Designing a minibinder against a NUDIX hydrolase

How can a small helical protein hold on to a surface crowded with long, flexible, positively charged side chains? This site on a NUDIX hydrolase mixes lysines and arginines with aromatic rings and exposed backbone, and each polar group a binder covers must give up some of its surrounding water.

The target sequence is: MKYRRKGVSIIDTKKGILVCAIGDTYILPGGGARPWESRKRAAIRELFEETGLNTKKIKYLFKDVGIKWHDYKGRLVRNYSKVFLVDAVGIPRPSHEIRKIGYFNKKSKIKIGEGSKKIIEKYWNEFK

The starting minibinder, 91 residues long, is: MPKNYSKEDIIELGENIIEMFEPLMGEGEDLSQVIYHASIVADALKNYKEKKIVEIREELKKLVEDLKNGDKKAAKKTVEKLKKAVEKFKQ

Modelled complex:
Amino acid sequence: MKYRRKGVSIIDTKKGILVCAIGDTYILPGGGARPWESRKRAAIRELFEETGLNTKKIKYLFKDVGIKWHDYKGRLVRNYSKVFLVDAVGIPRPSHEIRKIGYFNKKSKIKIGEGSKKIIEKYWNEFK
Amino acid sequence: MPKNYSKEDIIELGENIIEMFEPLMGEGEDLSQVIYHASIVADALKNYKEKKIVEIREELKKLVEDLKNGDKKAAKKTVEKLKKAVEKFKQ
């Protein structure tokens, strides 16, 4: 099993939580930390790569242990994420492999990944 | 690779190795990921001269050696020392 360290950003706007998609399922901005990289730095880097947003302030909120899943190579992976509240600057736009930007709130019709939904609900219940 | 780590970064890098070791050891998984990551973190800290950072780096190096030798008992002891070294650096 691959132990994947992941940095994840919550950006809480009036329209909802910023989310992004490669395909039809939206997830929180974020990605795997490099071996020499903290999950905080990974969250900052991935946010910029995926959305073009720069980080003004960043605060650690909580850890999340994802479900086991199979990646595109069939390898069993588990995400060990740190979740950060990010005060970002700039106008978000899809970048690199990201095709779409969206906002998730309780009225949203978008398809949200179960892992990201779990994280957002914990944020709403315990930190907002 | 970042040129300058903050105190928080160094704490995270040390904690990552501990947090990776524990579930992989408990599940009987291959520990080569721990060797790989610990080696990289130790190398990333090679030019730091602060006593508390040197202590973290040296425990990481020892952990790599313990695991390469297949000495799981020694590796568990080294991880406990790494925990203490990281905690001292936090304070």
């Amino acid at each position: 099993m691959k132990y994947r360290r992941k940095g994840v950003s919550i950006i809480d706007t009036k329209k909802g939580i910023l989310v992004c998609a490669i395909g039809d399922t939206y997830i929180l901005p974020g990605g795997g930390a490099r071996p020499w990289e903290s999950r905080k730095r990974a969250a900052i880097r991935e946010l910029f790569e995926e959305t073009g947003l720069n980080t003004k302030k960043i605060k650690y909120l909580f850890k999340d242990v994802g479900i086991k899943w199979h990646d595109y190579k069939g390898r069993l992976v588990r995400n060990y994420s740190k979740v950060f509240l990010v005060d970002a600057v700039g106008i978000p736009r899809p970048s690199h492999e990201i095709r779409k930007i969206g906002y998730f709130n309780k009225k949203s019709k978008i398809k949200i990944g179960e892992g990201s939904k779990k994280i957002i609900e914990k944020y709403w219940n315990e930190f907002k | 690779m970042p040129k300058n780590y903050s105190k928080e970064d160094i704490i995270e890098l040390g904690e990552n190795i501990i947090e990776m070791f524990e579930p992989l050891m408990g599940e009987g998984e291959d520990l080569s990921q721990v060797i790989y990551h610990a080696s990289i973190v130790a190398d990333a800290l090679k030019n730091y001269k602060e006593k508390k950072i040197v202590e973290i780096r040296e425990e990481l190096k020892k952990l790599v050696e313990d695991l390469k030798n297949g000495d799981k008992k020694a590796a568990k002891k080294t991880v406990e020392k790494l925990k203490k070294a990281v905690e001292k650096f936090k304070q």

All structures and binding effects described here come from computation, not experiment. Each candidate makes one substitution in the binder and is compared with the best design so far.

What happens when E27R reverses a charge in the loop after the binder's first helix?

Prediction: The candidate ranks worse. Glu27 forms a salt bridge with target Lys68, whereas arginine finds no lasting partner, and binder Gln33 also stops packing against target Lys2. A positive charge probably sits poorly beside the lysine.

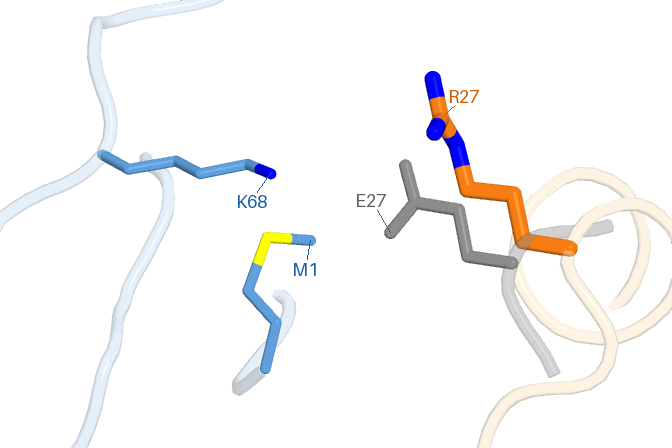
E27R with target Met1 and Lys68, showing the old side chain in gray, the new one in orange and target residues in blue. Each close-up shows one of several predicted models, with close polar atoms joined by dashes; the discussion ignores those that don't recur across predictions.

Can Y5R trade an aromatic ring for a positive charge in the binder's opening loop?

Prediction: The trade diminishes binding. Arginine keeps the tyrosine's hydrogen bond to the backbone of target Trp36, but binder Pro2 loses contact with target Arg41. The added charge may be unwelcome on so basic a surface.

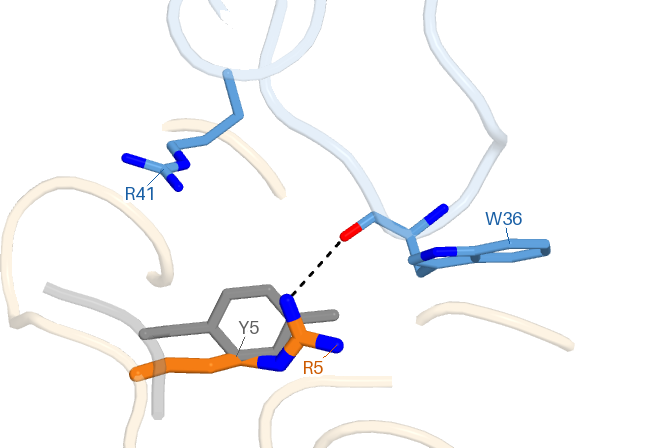
Y5R with target Trp36 and Arg41.

Does it matter if E19D shortens an acid in the first helix?

Prediction: It does, and the candidate ranks worse. Glu19 forms salt bridges with target Arg39 and Lys63, while its backbone hydrogen-bonds to target Tyr3. Aspartate only grazes Tyr3 and Lys63. It has the same charge but apparently lacks the reach.

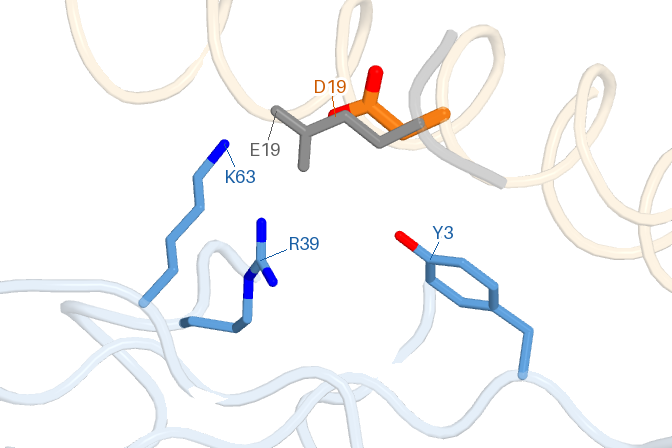
E19D with target Tyr3, Arg39 and Lys63.

How does the second helix respond to the hydrophobic substitution Q33L?

Prediction: Binding is expected to diminish sharply. Gln33 hydrogen-bonds to the backbone of target Met1 and Tyr3 and rests against target Lys2. With leucine, the binder cannot be placed reliably. A likely reason is that a hydrocarbon side chain leaves those backbone groups unsatisfied.

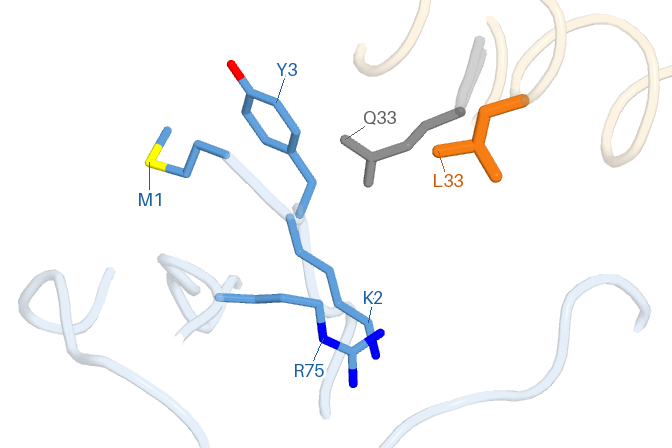
Q33L with target Met1, Lys2, Tyr3 and Arg75.

What if D9Q puts a neutral amide early in the first helix?

Prediction: This ranks far worse. Asp9 hydrogen-bonds to target Ser38 and both packs against and forms a salt bridge with target Arg41. The glutamine version has no dependable binding arrangement, suggesting that the short, charged side chain acts as an anchor.

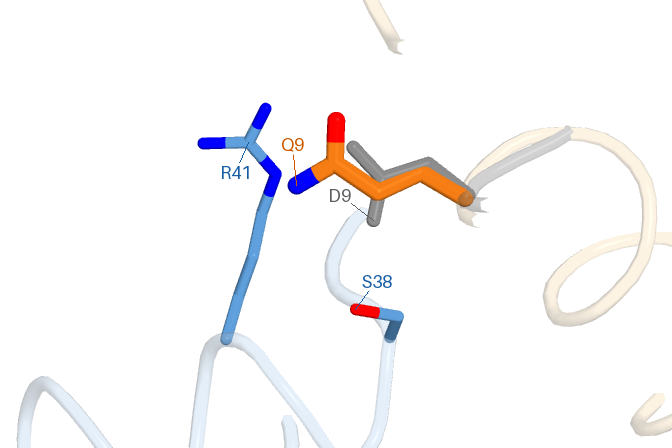
D9Q with target Ser38 and Arg41, the variant overlaid on the earlier design's pose.

Would an acid suit the second helix, as in Q33D?

Prediction: The candidate ranks far worse. Aspartate makes no persistent target contact in place of glutamine's backbone hydrogen bonds. It is shorter and, like leucine, has no side-chain hydrogen-bond donor, so the full amide seems to matter.

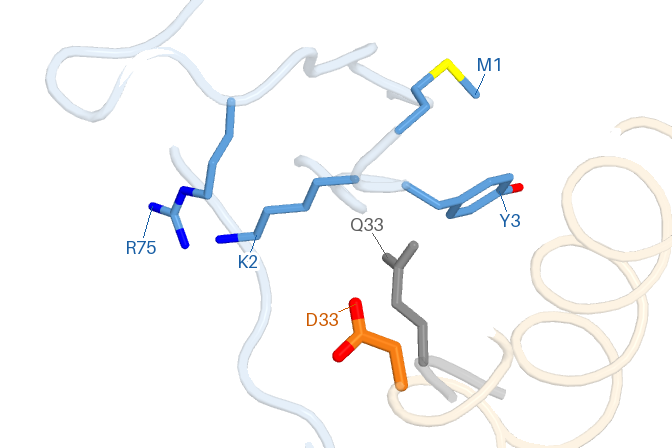
Q33D with target Met1, Lys2, Tyr3 and Arg75.

What comes of E19M, which keeps a long side chain in the first helix but removes its charge?

Prediction: A large loss of binding is expected. Methionine lies against target Tyr3 but forms neither salt bridge. Binder Asp9, Glu12 and Asn16 gain contacts with target Ser38, Arg39 and Arg5, respectively. However, Glu12 slips off target Lys82, Asn16 loses its bond to Arg39, and binder Met20 leaves Tyr3. Length without charge appears insufficient.

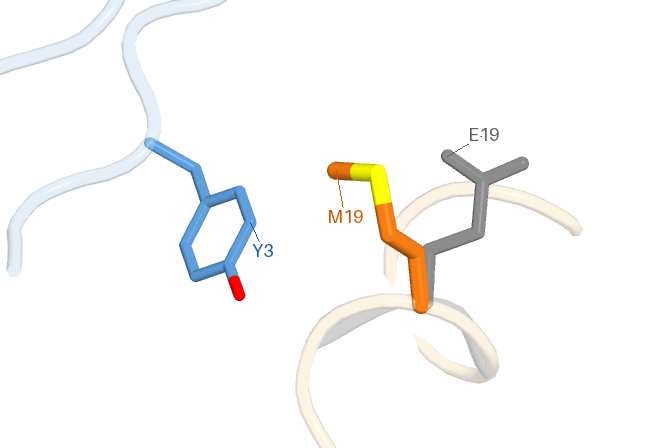
E19M with target Tyr3, the old binder overlaid on the new pose.

How does an aromatic ring fare one position along, with M20Y?

Prediction: It ranks far worse. Met20 packs against target Tyr3, but with tyrosine here no reliable complex emerges. The rigid, bulkier ring may not fit a space that flexible methionine can.

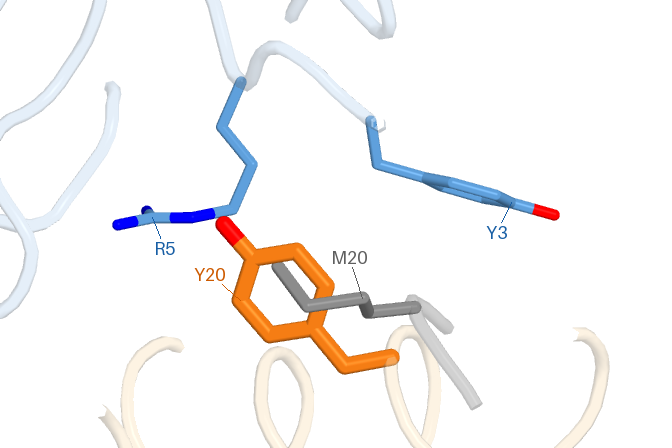
M20Y with target Tyr3 and Arg5.

What does N16I do by placing a branched hydrocarbon in the middle of the first helix?

Prediction: It diminishes binding. Isoleucine keeps asparagine's packing against target Arg5 but cannot reproduce its hydrogen bond to target Arg39. A polar group is probably preferred between these arginines.

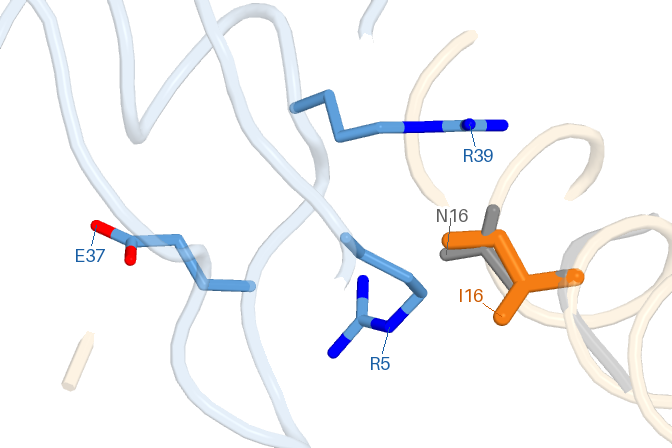
N16I with target Arg5, Glu37 and Arg39.

Is the interface sensitive to I40L, a swap of isomers in the second helix?

Prediction: Yes, leucine ranks worse. Both side chains pack against target Pro35 and Trp36, so the contacts do not explain the difference.

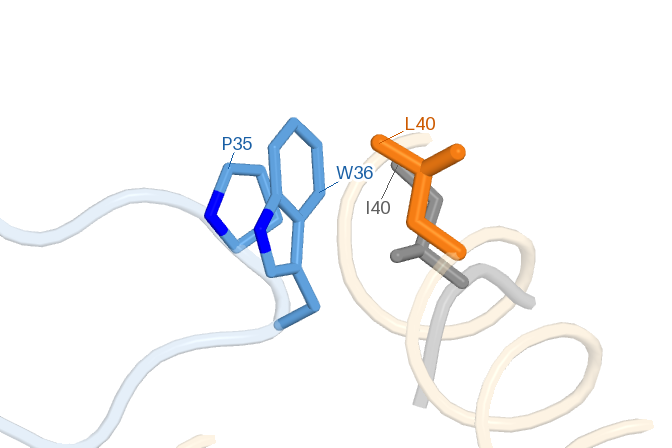
I40L with target Pro35 and Trp36.

What follows when H37F exchanges a polar ring for a nonpolar one in the same helix?

Prediction: Binding is expected to diminish. Histidine and phenylalanine both lie against target Pro35, and the contacts reveal no cause. Added bulk or lost polarity could be responsible.

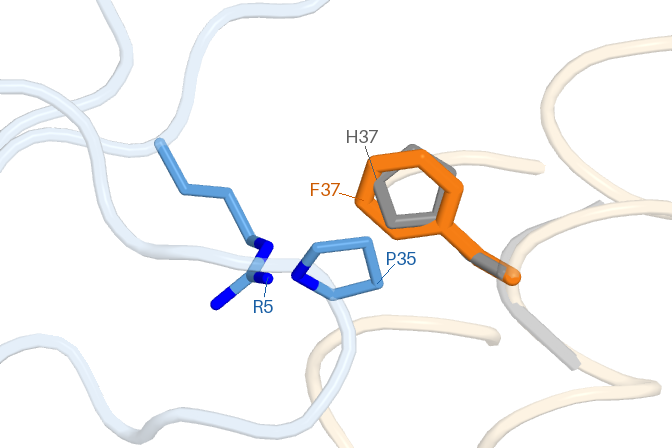
H37F with target Arg5 and Pro35.

And if E19A trims the first-helix glutamate to a methyl group?

Prediction: This candidate ranks far worse. Alanine has no stable contact with the target. As with methionine, binder Glu12, Asn16 and Met20 lose contacts with target Lys82, Arg39 and Tyr3, respectively. Glutamate's salt bridges seem to help seat this whole stretch of helix.

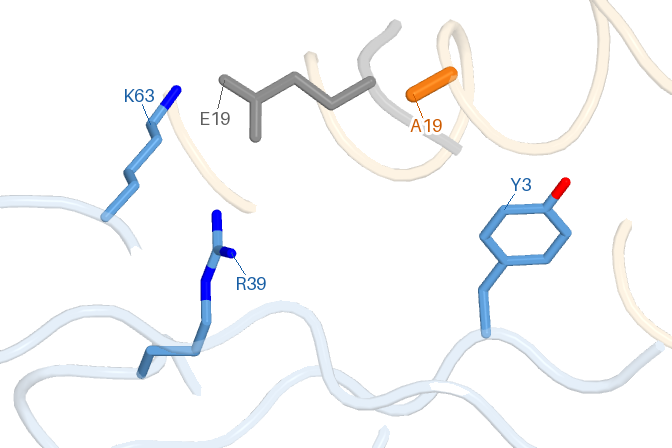
E19A with target Tyr3, Arg39 and Lys63.

What is the effect of S6D, which adds an acid just before the first helix?

Prediction: It boosts binding. Ser6 only brushes target Arg41, while aspartate forms a salt bridge with it. That pairing plausibly outweighs the loss of binder Pro2's packing on the same arginine. This becomes the best design so far, and Asp6 is carried forward.

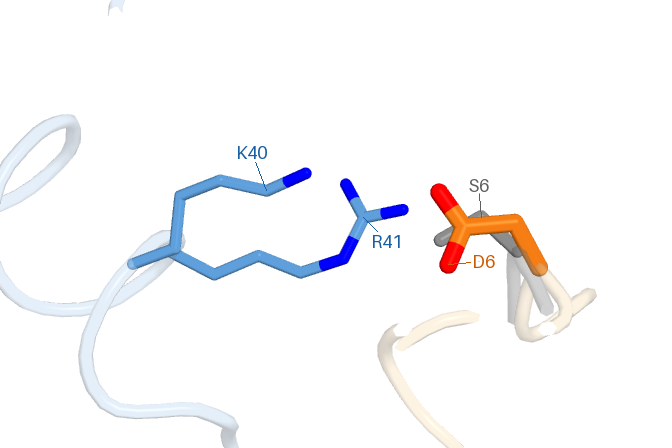
S6D with target Lys40 and Arg41.

With Asp6 in place, how does H37D affect the second helix?

Prediction: The candidate ranks better, and Asp37 is kept. Like histidine, aspartate packs against target Pro35, and it gains no salt bridge. Elsewhere, binder Leu24 settles against target Met1 and Tyr3, and binder Glu27 against Met1. Binder Glu29 and Gln33 give up their hydrogen bonds to the Met1 backbone, and binder Tyr36 leaves Pro35. Given the phenylalanine result, a smaller, more polar residue may let the binder sit more favorably, perhaps aided by the site's positive charge.

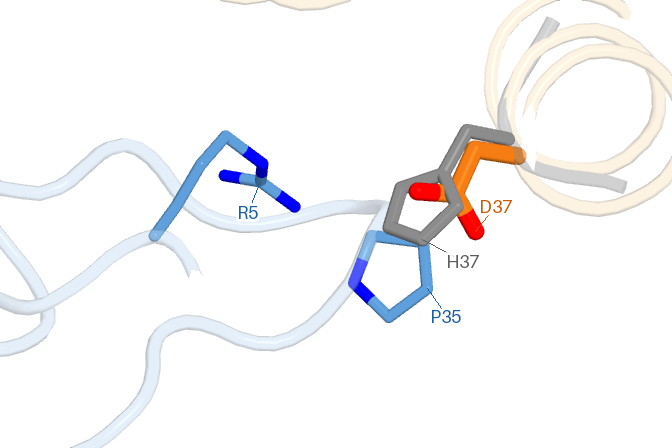
H37D with target Arg5 and Pro35.

What about N16S, which brings a small hydroxyl side chain to the first helix?

Prediction: It is expected to boost binding. In the best design so far, Asn16 only packs against target Arg5. Serine keeps that contact and hydrogen-bonds to both Arg5 and target Arg39, which isoleucine's side chain cannot do. Binder Glu12 switches a salt bridge from target Lys82 to Arg5, while binder Tyr5 and Glu8 gain packing on target Trp36 and Lys40, respectively. A compact polar residue seems to suit this spot, and Ser16 joins Asp6 and Asp37.

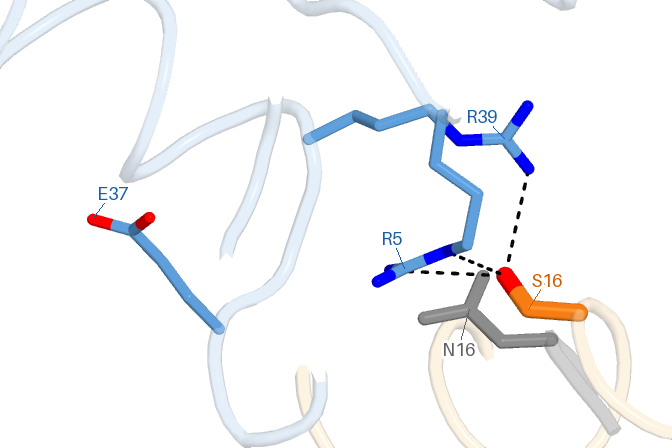
N16S with target Arg5, Glu37 and Arg39.

Does E15Y, replacing the neighboring acid with a ring, change anything?

Prediction: The candidate ranks about the same and is not kept. Glu15 has only a marginal contact with target Lys82, and tyrosine holds none. Binder Glu12 regains its salt bridge with Lys82, but position 15 itself appears peripheral.

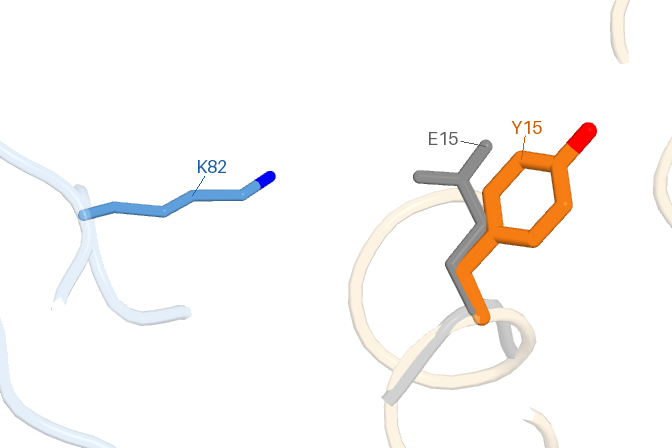
E15Y with target Lys82.

How does P2K, a positive charge near the binder's amino terminus, compare?

Prediction: Binding is essentially unchanged, so Pro2 stays. The proline packs against target Trp36, whereas lysine has no regular partner. Binder Lys3 takes up packing on Trp36 and binder Asp9 packs against target Ser38, which may compensate.

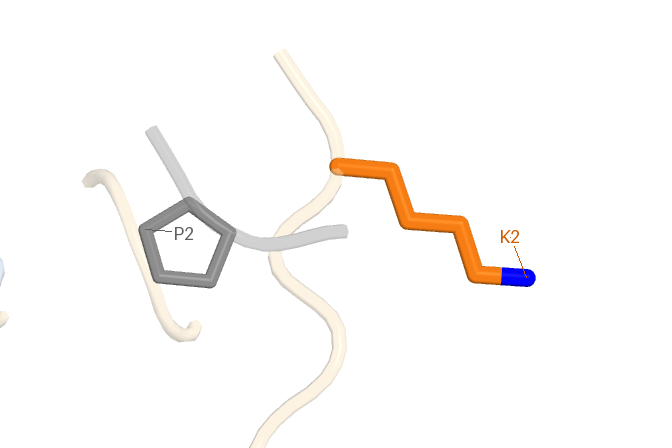
P2K, with the old binder overlaid on the new pose and no target residue near enough to draw.

The best design overall combines S6D, H37D and N16S. It ranks far better than the start, and its interface is predicted with confidence.

Its sequence is: MPKNYDKEDIIELGESIIEMFEPLMGEGEDLSQVIYDASIVADALKNYKEKKIVEIREELKKLVEDLKNGDKKAAKKTVEKLKKAVEKFKQ

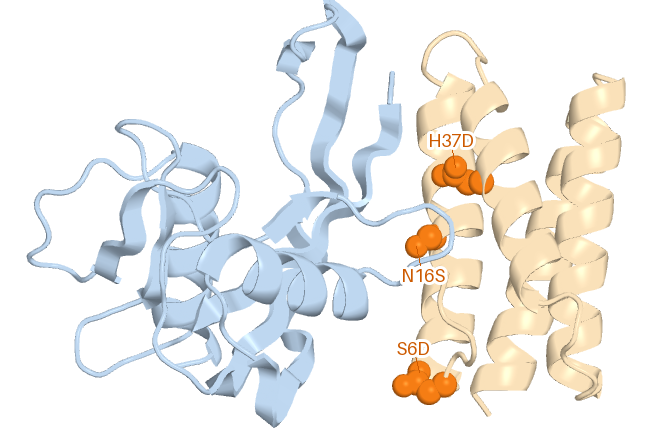
The final complex, with the target in pale blue, the binder in pale orange and side chains that differ from the start as orange spheres.

So what does this target want? The predictions favor acids placed within reach of its basic residues. Binder Asp6 pairs with target Lys40 and Arg41, Asp9 with Arg41, Glu19 with Arg39 and Lys63, and Glu27 with Lys68. Binder Glu8 and Glu12 add salt bridges, though neither is varied here. Position 19 needs both the length and the charge of glutamate.

Among the other polar positions, the predictions favor a small hydroxyl at binder position 16, between target Arg5 and Arg39, a glutamine at 33 for the backbone of target Tyr3, and a small acid at 37 beside target Pro35. Packing comes from flexible binder Met20, with Pro23 and Leu24, on target Tyr3, from binder Ile40 on target Pro35 and Trp36, and from binder Tyr5 and Leu13 on Trp36.

Binder positions 2 and 15 tolerate the substitutions tried. Elsewhere, the predictions argue against arginine at 5 or 27, losing the charge at 9 or 19, hydrophobic residues at 16 or 33, aspartate at 19 or 33, larger rings at 20 or 37, and even leucine at 40.